Side-chain changes in a minibinder against a bacterial HD domain-containing protein

The binder covers a helical surface of a bacterial HD domain-containing protein, where aliphatic side chains lie among small polar groups and a few positive charges. The 79-residue minibinder meets this surface with its third and fourth helices. All structures and binding outcomes here are computed predictions, and none has been tested by experiment.

Target sequence: MSGLMKGVLYMDINTQVSESTCNLALLIKAKRIAYKAHEGQTDMSGMPYIEHPLVVSYRCGSIDSKIVGMLHDVIEDTDVSYDDLRAEGFPEHIIEAVRCVTKEDGWDEESYFTRIKANPIAREVKINDLMHNLDEYRVVTPTRHLIEKRVKYRRELAFLQGYSDTL

Starting binder sequence: MSNILKQMKKLNEEDLKDVIELLKEIREEFKKSKSDDEFIEKMDELVNKFFSKRKGASEEVIKAFKKIIQETVISLIYK

Folding the sequences together gives this model.
Amino acid sequence: MSGLMKGVLYMDINTQVSESTCNLALLIKAKRIAYKAHEGQTDMSGMPYIEHPLVVSYRCGSIDSKIVGMLHDVIEDTDVSYDDLRAEGFPEHIIEAVRCVTKEDGWDEESYFTRIKANPIAREVKINDLMHNLDEYRVVTPTRHLIEKRVKYRRELAFLQGYSDTL
Amino acid sequence: MSNILKQMKKLNEEDLKDVIELLKEIREEFKKSKSDDEFIEKMDELVNKFFSKRKGASEEVIKAFKKIIQETVISLIYK
Repeated sequence: MSGLMKGVLYMDINTQVSESTCNLALLIKAKRIAYKAHEGQTDMSGMPYIEHPLVVSYRCGSIDSKIVGMLHDVIEDTDVSYDDLRAEGFPEHIIEAVRCVTKEDGWDEESYFTRIKANPIAREVKINDLMHNLDEYRVVTPTRHLIEKRVKYRRELAFLQGYSDTL
Repeated sequence: MSNILKQMKKLNEEDLKDVIELLKEIREEFKKSKSDDEFIEKMDELVNKFFSKRKGASEEVIKAFKKIIQETVISLIYK
């Protein structure tokens, strides 16, 4: 800023509009990537797997969290890499949030949920991920294993939402 | 959804008419476009042209326009 502009902060309307449409373009791109990456995958009830990231993304409240919700299983469940996401133009804060929600080899449950809780985008995405997983039981006959998972998911939700300090 | 309606109530009649016409154009381009990249390019053109004519609008009006446009495009993405 020149000395004539000292003490005045400008963000012109064109910059604000360009940032807004760029974020929408990234969401459109995230959907395309998720749809292609999850092609042919099904959930426990036989529905197309893409329905899961679509619901998680829809329920998130910001464009950033919608993008991460759309992509949250692509690293874990497909051949998509973090470098693929960079090449598509996703900024590092989006890629970091995706990394936060991705279970990698040797992952530790307490460390995993602690880092998710500390990242506002990842936290919102994981909360919606857990909530959607709990909704699935309405169409699947529960086994003992599935009932035990529901208890675990509710405990994980309580931790992420701040109702509990421990898993 | 009622969030778009809440934002529209903040607009005078002329601004409301203008944004409704923009939304129609965005929806038409979404239907016409053969690819996501084509839609993104057309959407960017429409939105930039819309705001270029409104450089003197208040910050509150600009925010309302942005929210209306974003909610519309978001709803198209999930269809």

Each step makes one change to the incumbent, the best design up to that point.

Step 1. Tyr78 to Phe removes the hydroxyl from a helix 4 residue that hydrogen-bonds to target Ser57 and rests against Ser57, Tyr58, Lys66 and Met70. In this variant, predicted binding is about as strong as in the incumbent, which stays. Phe78 touches target Leu54, Ser57, Tyr58 and Met70 without the hydrogen bonds, and binder Asp44 loses its bond to target Thr21. Ring packing may therefore matter more than the hydroxyl.

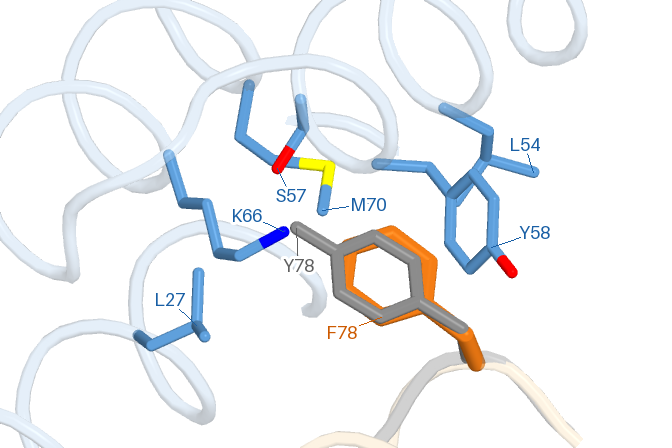
Tyr78 to Phe near target Leu54, Ser57, Tyr58 and Met70, with the old side chain gray, the new one orange and target residues blue. Here and below, any dashes link polar atoms that lie close in one sampled model; the discussion ignores those that don't recur across predictions.

Step 2. Phe39 to Tyr adds a hydroxyl to a helix 3 ring lying against target Ile28. Predicted affinity is greatly reduced, and Phe39 is kept. Tyr39 still meets Ile28, but the binder shifts, losing the salt bridge from its Asp37 to target Arg32 and the contacts of its Asp44 and Val47 with target Thr21. The original arrangement probably cannot accommodate the polar tip.

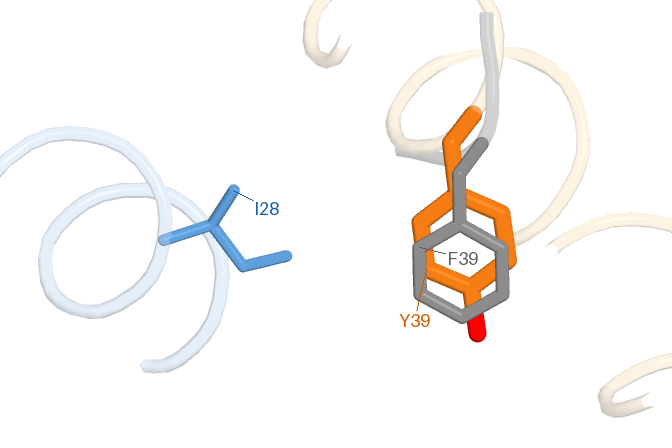
Phe39 to Tyr beside target Ile28.

Step 3. Val47 to Asp puts a charge in helix 3 where valine touches target Thr21. The change loosens modelled binding and is discarded. The binder moves so that Asp47 meets target Gly7 and hydrogen-bonds to the Val8 backbone, while binder Ile40 and Met43 reach target Leu9. Links to target Arg32, Thr21 and Val17 are lost, apparently outweighing these gains.

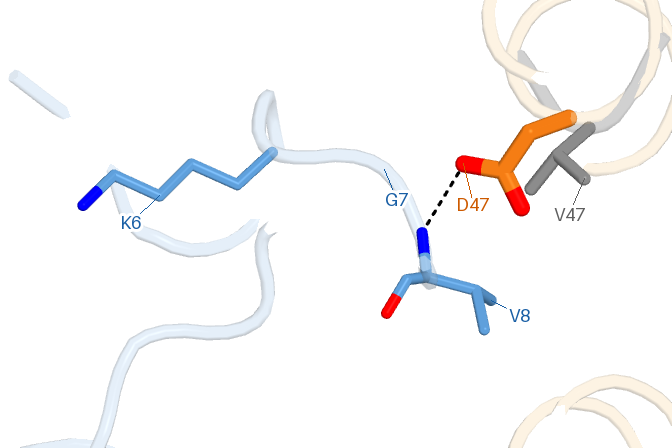
Val47 to Asp near target Lys6, Gly7 and Val8, with the old binder overlaid on the new pose.

Step 4. Asp36 to Glu lengthens an acidic helix 3 side chain that contacts target Ile28. Relative to the incumbent, computed affinity is lowered, so Asp36 remains. Glu36 touches both Ile28 and Arg32 of the target. Approaching a positive charge might seem useful, and the contacts do not explain the decline.

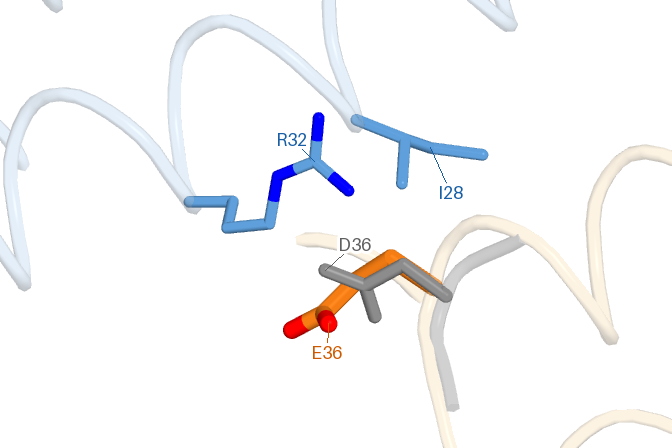
Asp36 to Glu with target Ile28 and Arg32.

Step 5. Gln70 to Tyr replaces a helix 4 amide that hydrogen-bonds to target Ser20. Binding in this variant is predicted to be far weaker, and the incumbent stands. The binder cannot be placed reliably, so no new contacts can be assigned. A rigid, bulky ring may be unable to reproduce glutamine's fit against the serine.

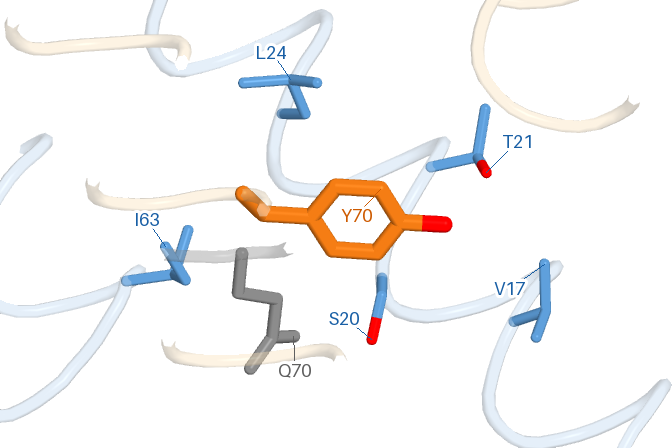
Gln70 to Tyr among target Val17, Ser20, Thr21, Leu24 and Ile63.

Step 6. Gln70 to Pro exchanges the same partner of target Ser20 for a cyclic residue. Expected affinity falls sharply, and Gln70 is retained. The binding geometry is again uncertain. Like tyrosine, proline removes the amide, and its lack of a backbone NH may also disturb helix 4.

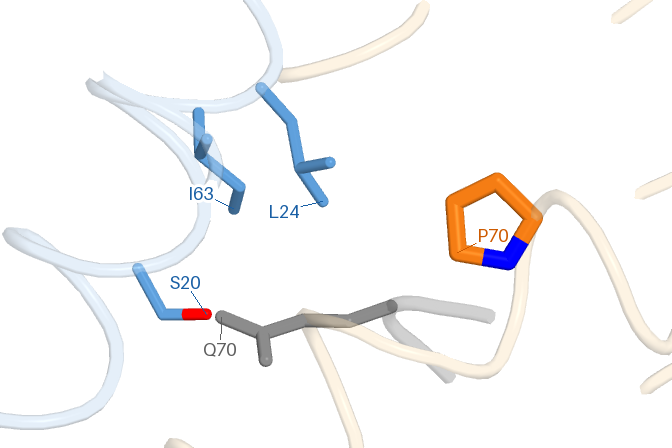
Gln70 to Pro, overlaid on the earlier design's pose, near target Ser20, Leu24 and Ile63.

Step 7. Ile77 to Ala shortens a helix 4 residue that sits against target Leu27 and Ile28 and makes a backbone hydrogen bond to target Lys31. The change greatly loosens predicted binding and is dropped. No dependable placement emerges. A methyl group is probably too small to cover this nonpolar patch.

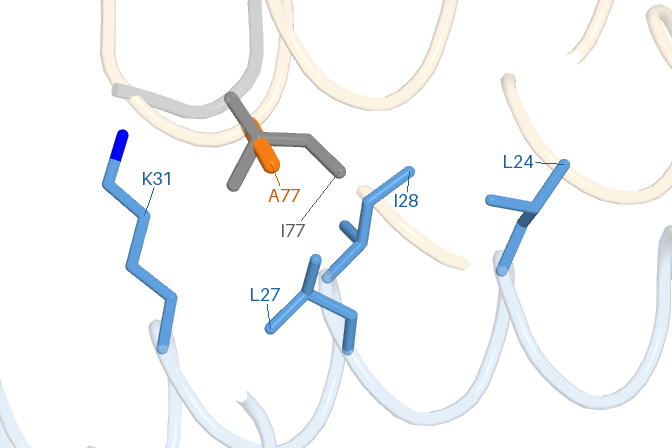
Ile77 to Ala with target Leu24, Leu27, Ile28 and Lys31.

Step 8. Tyr78 to Ile substitutes a branched aliphatic group for the ring that contacts target Ser57, Tyr58, Lys66 and Met70. Modelled affinity is much lower than the incumbent's, and Tyr78 stays. Ile78 reaches only Ser57 and Tyr58, with no hydrogen bonds. Since phenylalanine also lacks those bonds yet is tolerated, the likely cause is the loss of the ring's reach and flat surface.

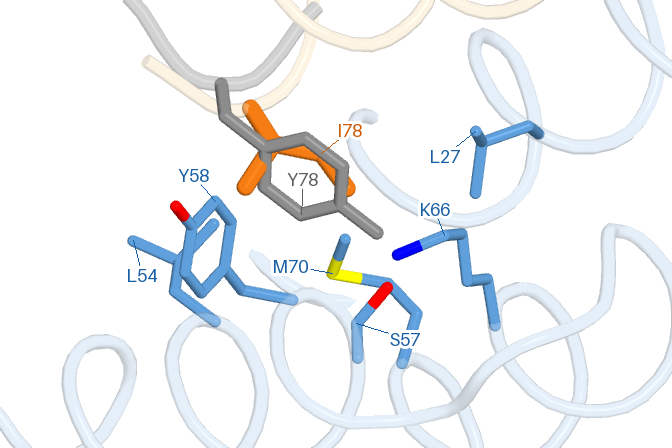
Tyr78 to Ile near target Ser57, Tyr58, Lys66 and Met70.

Step 9. Lys63 to Gln places a neutral amide at a helix 4 position with no consistent target contact. In this variant, predicted binding is stronger, and it becomes the incumbent. Gln63 hydrogen-bonds to target Gln16. Amides can both donate and accept hydrogen bonds, and this pairing plausibly extends the interface.

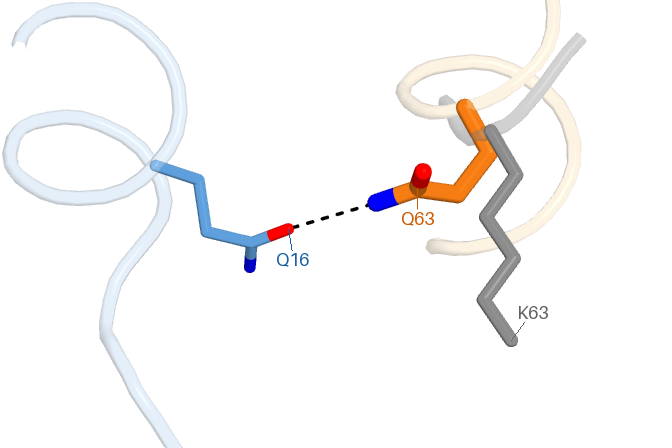
Lys63 to Gln beside target Gln16.

Step 10. Asp44 to Lys reverses the charge of a helix 3 residue that hydrogen-bonds to target Thr21. Computed affinity improves, and the change is carried forward with Gln63. Lys44 lies along target Thr21 and Cys22, and binder Met43 gains contact with Thr21. Packing by lysine's long hydrocarbon stem may more than repay the lost hydrogen bond.

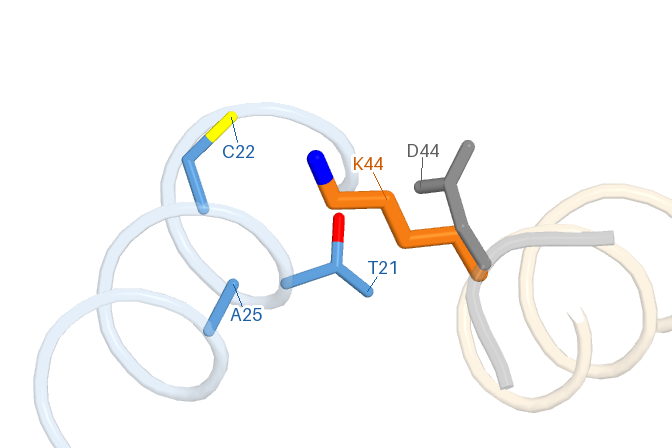
Asp44 to Lys with target Thr21, Cys22 and Ala25.

Step 11. Ile62 to Leu moves the branch point of a helix 4 side chain touching target Ile13. The change roughly preserves predicted binding and is not adopted. Leu62 also touches Ile13, suggesting that either nonpolar shape serves here.

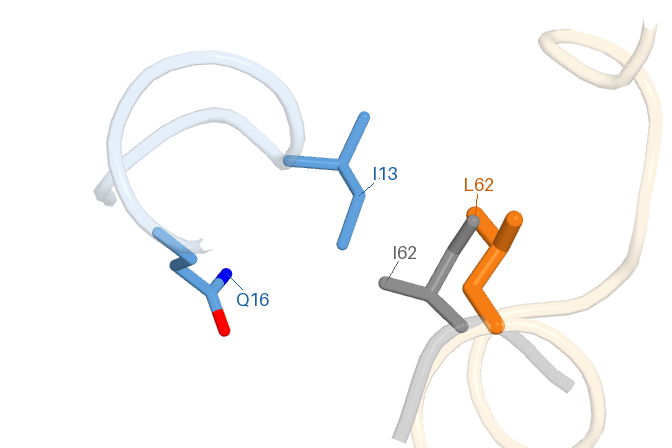
Ile62 to Leu near target Ile13 and Gln16.

Step 12. Arg54 to Asn shortens and neutralizes a loop residue that only grazes target Ile13. Expected affinity is neither clearly raised nor lowered, so Arg54 remains. Asn54 makes no persistent contact, and the position seems to contribute little to the interface.

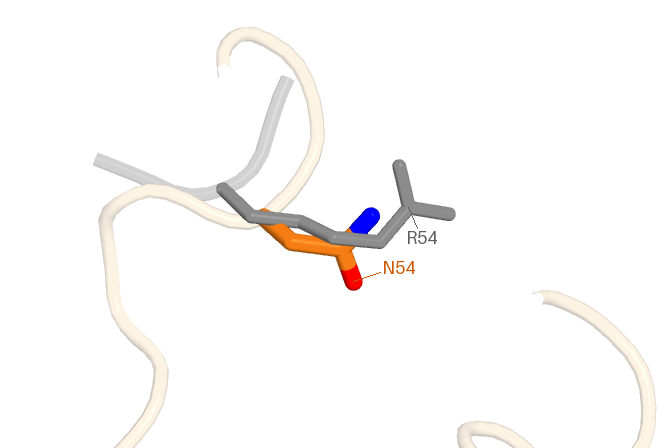
Arg54 to Asn, with no target residue near enough to be drawn.

Step 13. Asp36 to Trp introduces a large aromatic group where aspartate meets target Ile28. The variant is predicted to bind more weakly than the incumbent and is set aside. Trp36 contacts target Ile28 and Arg32, as glutamate does. The similar result from two chemically different, larger residues hints that extra size is unwelcome, although the contacts reveal no mechanism.

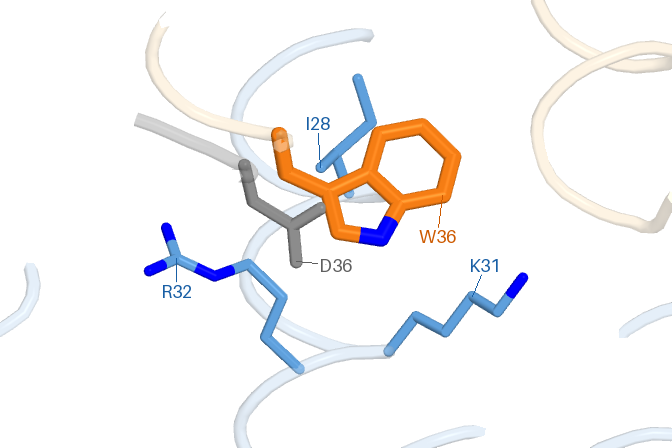
Asp36 to Trp with target Ile28, Lys31 and Arg32.

Step 14. Met43 to Phe swaps a flexible helix 3 side chain, now resting on target Thr21, for a ring. Modelled affinity is greatly reduced, and Met43 is kept. Phe43 touches target Thr21 and Leu24, but binder Tyr78 loses its hydrogen bond to the target Ser57 backbone. That bond appears dispensable in step 1, so the stiff ring may instead disturb how the helices sit on the target.

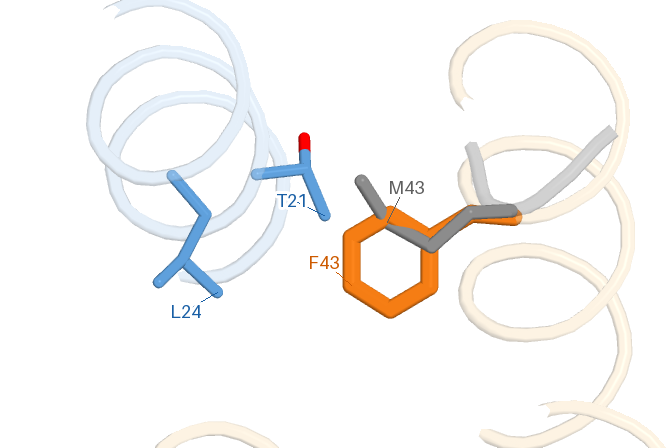
Met43 to Phe beside target Thr21 and Leu24.

Step 15. Ile74 to Val trims a helix 4 side chain that contacts target Leu24, Ile63 and Lys66. The change leaves predicted binding about the same, and the incumbent stands. Val74 keeps only the Lys66 contact, which suggests that isoleucine's extra reach is not essential.

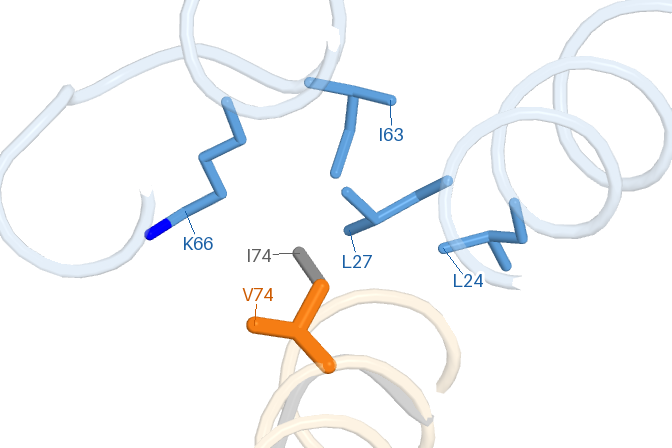
Ile74 to Val among target Leu24, Leu27, Ile63 and Lys66.

The best design overall carries Lys63 to Gln and Asp44 to Lys. Its interface is modelled with confidence, and its predicted binding is far better than that of the starting design. In this complex, binder Lys66 joins Gln63 in hydrogen-bonding to target Gln16.

Final binder sequence: MSNILKQMKKLNEEDLKDVIELLKEIREEFKKSKSDDEFIEKMKELVNKFFSKRKGASEEVIQAFKKIIQETVISLIYK

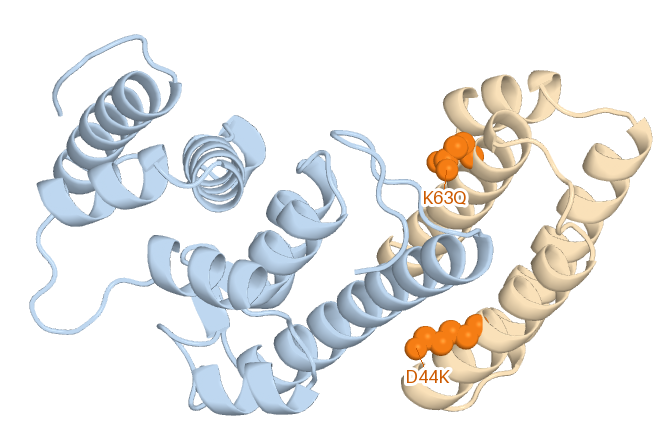
The whole final complex, with the target pale blue, the binder pale orange and the changed side chains, Lys44 and Gln63, as orange spheres.

The predictions favor a binder with closely fitted nonpolar side chains and a few well-placed amides. On helix 4, this means an aromatic ring at position 78 against target Ser57, Tyr58 and Met70, a substantial aliphatic group at 77 over target Leu27 and Ile28, and glutamines at 70 and 63 facing target Ser20 and Gln16. On helix 3, they favor phenylalanine at 39 and a short aspartate at 36 beside target Ile28, with flexible Met43, long Lys44 and nonpolar Val47 around target Thr21. Binder positions 62 and 74 accept similar aliphatic residues, and loop position 54 accepts asparagine.

The predictions disfavor extra bulk at binder position 36, a hydroxyl on the ring at 39, phenylalanine at 43, aspartate at 47, tyrosine or proline at 70, truncation at 77 and loss of the ring at 78. Touching more target residues is not in itself a predicted gain, particularly when existing contacts are displaced.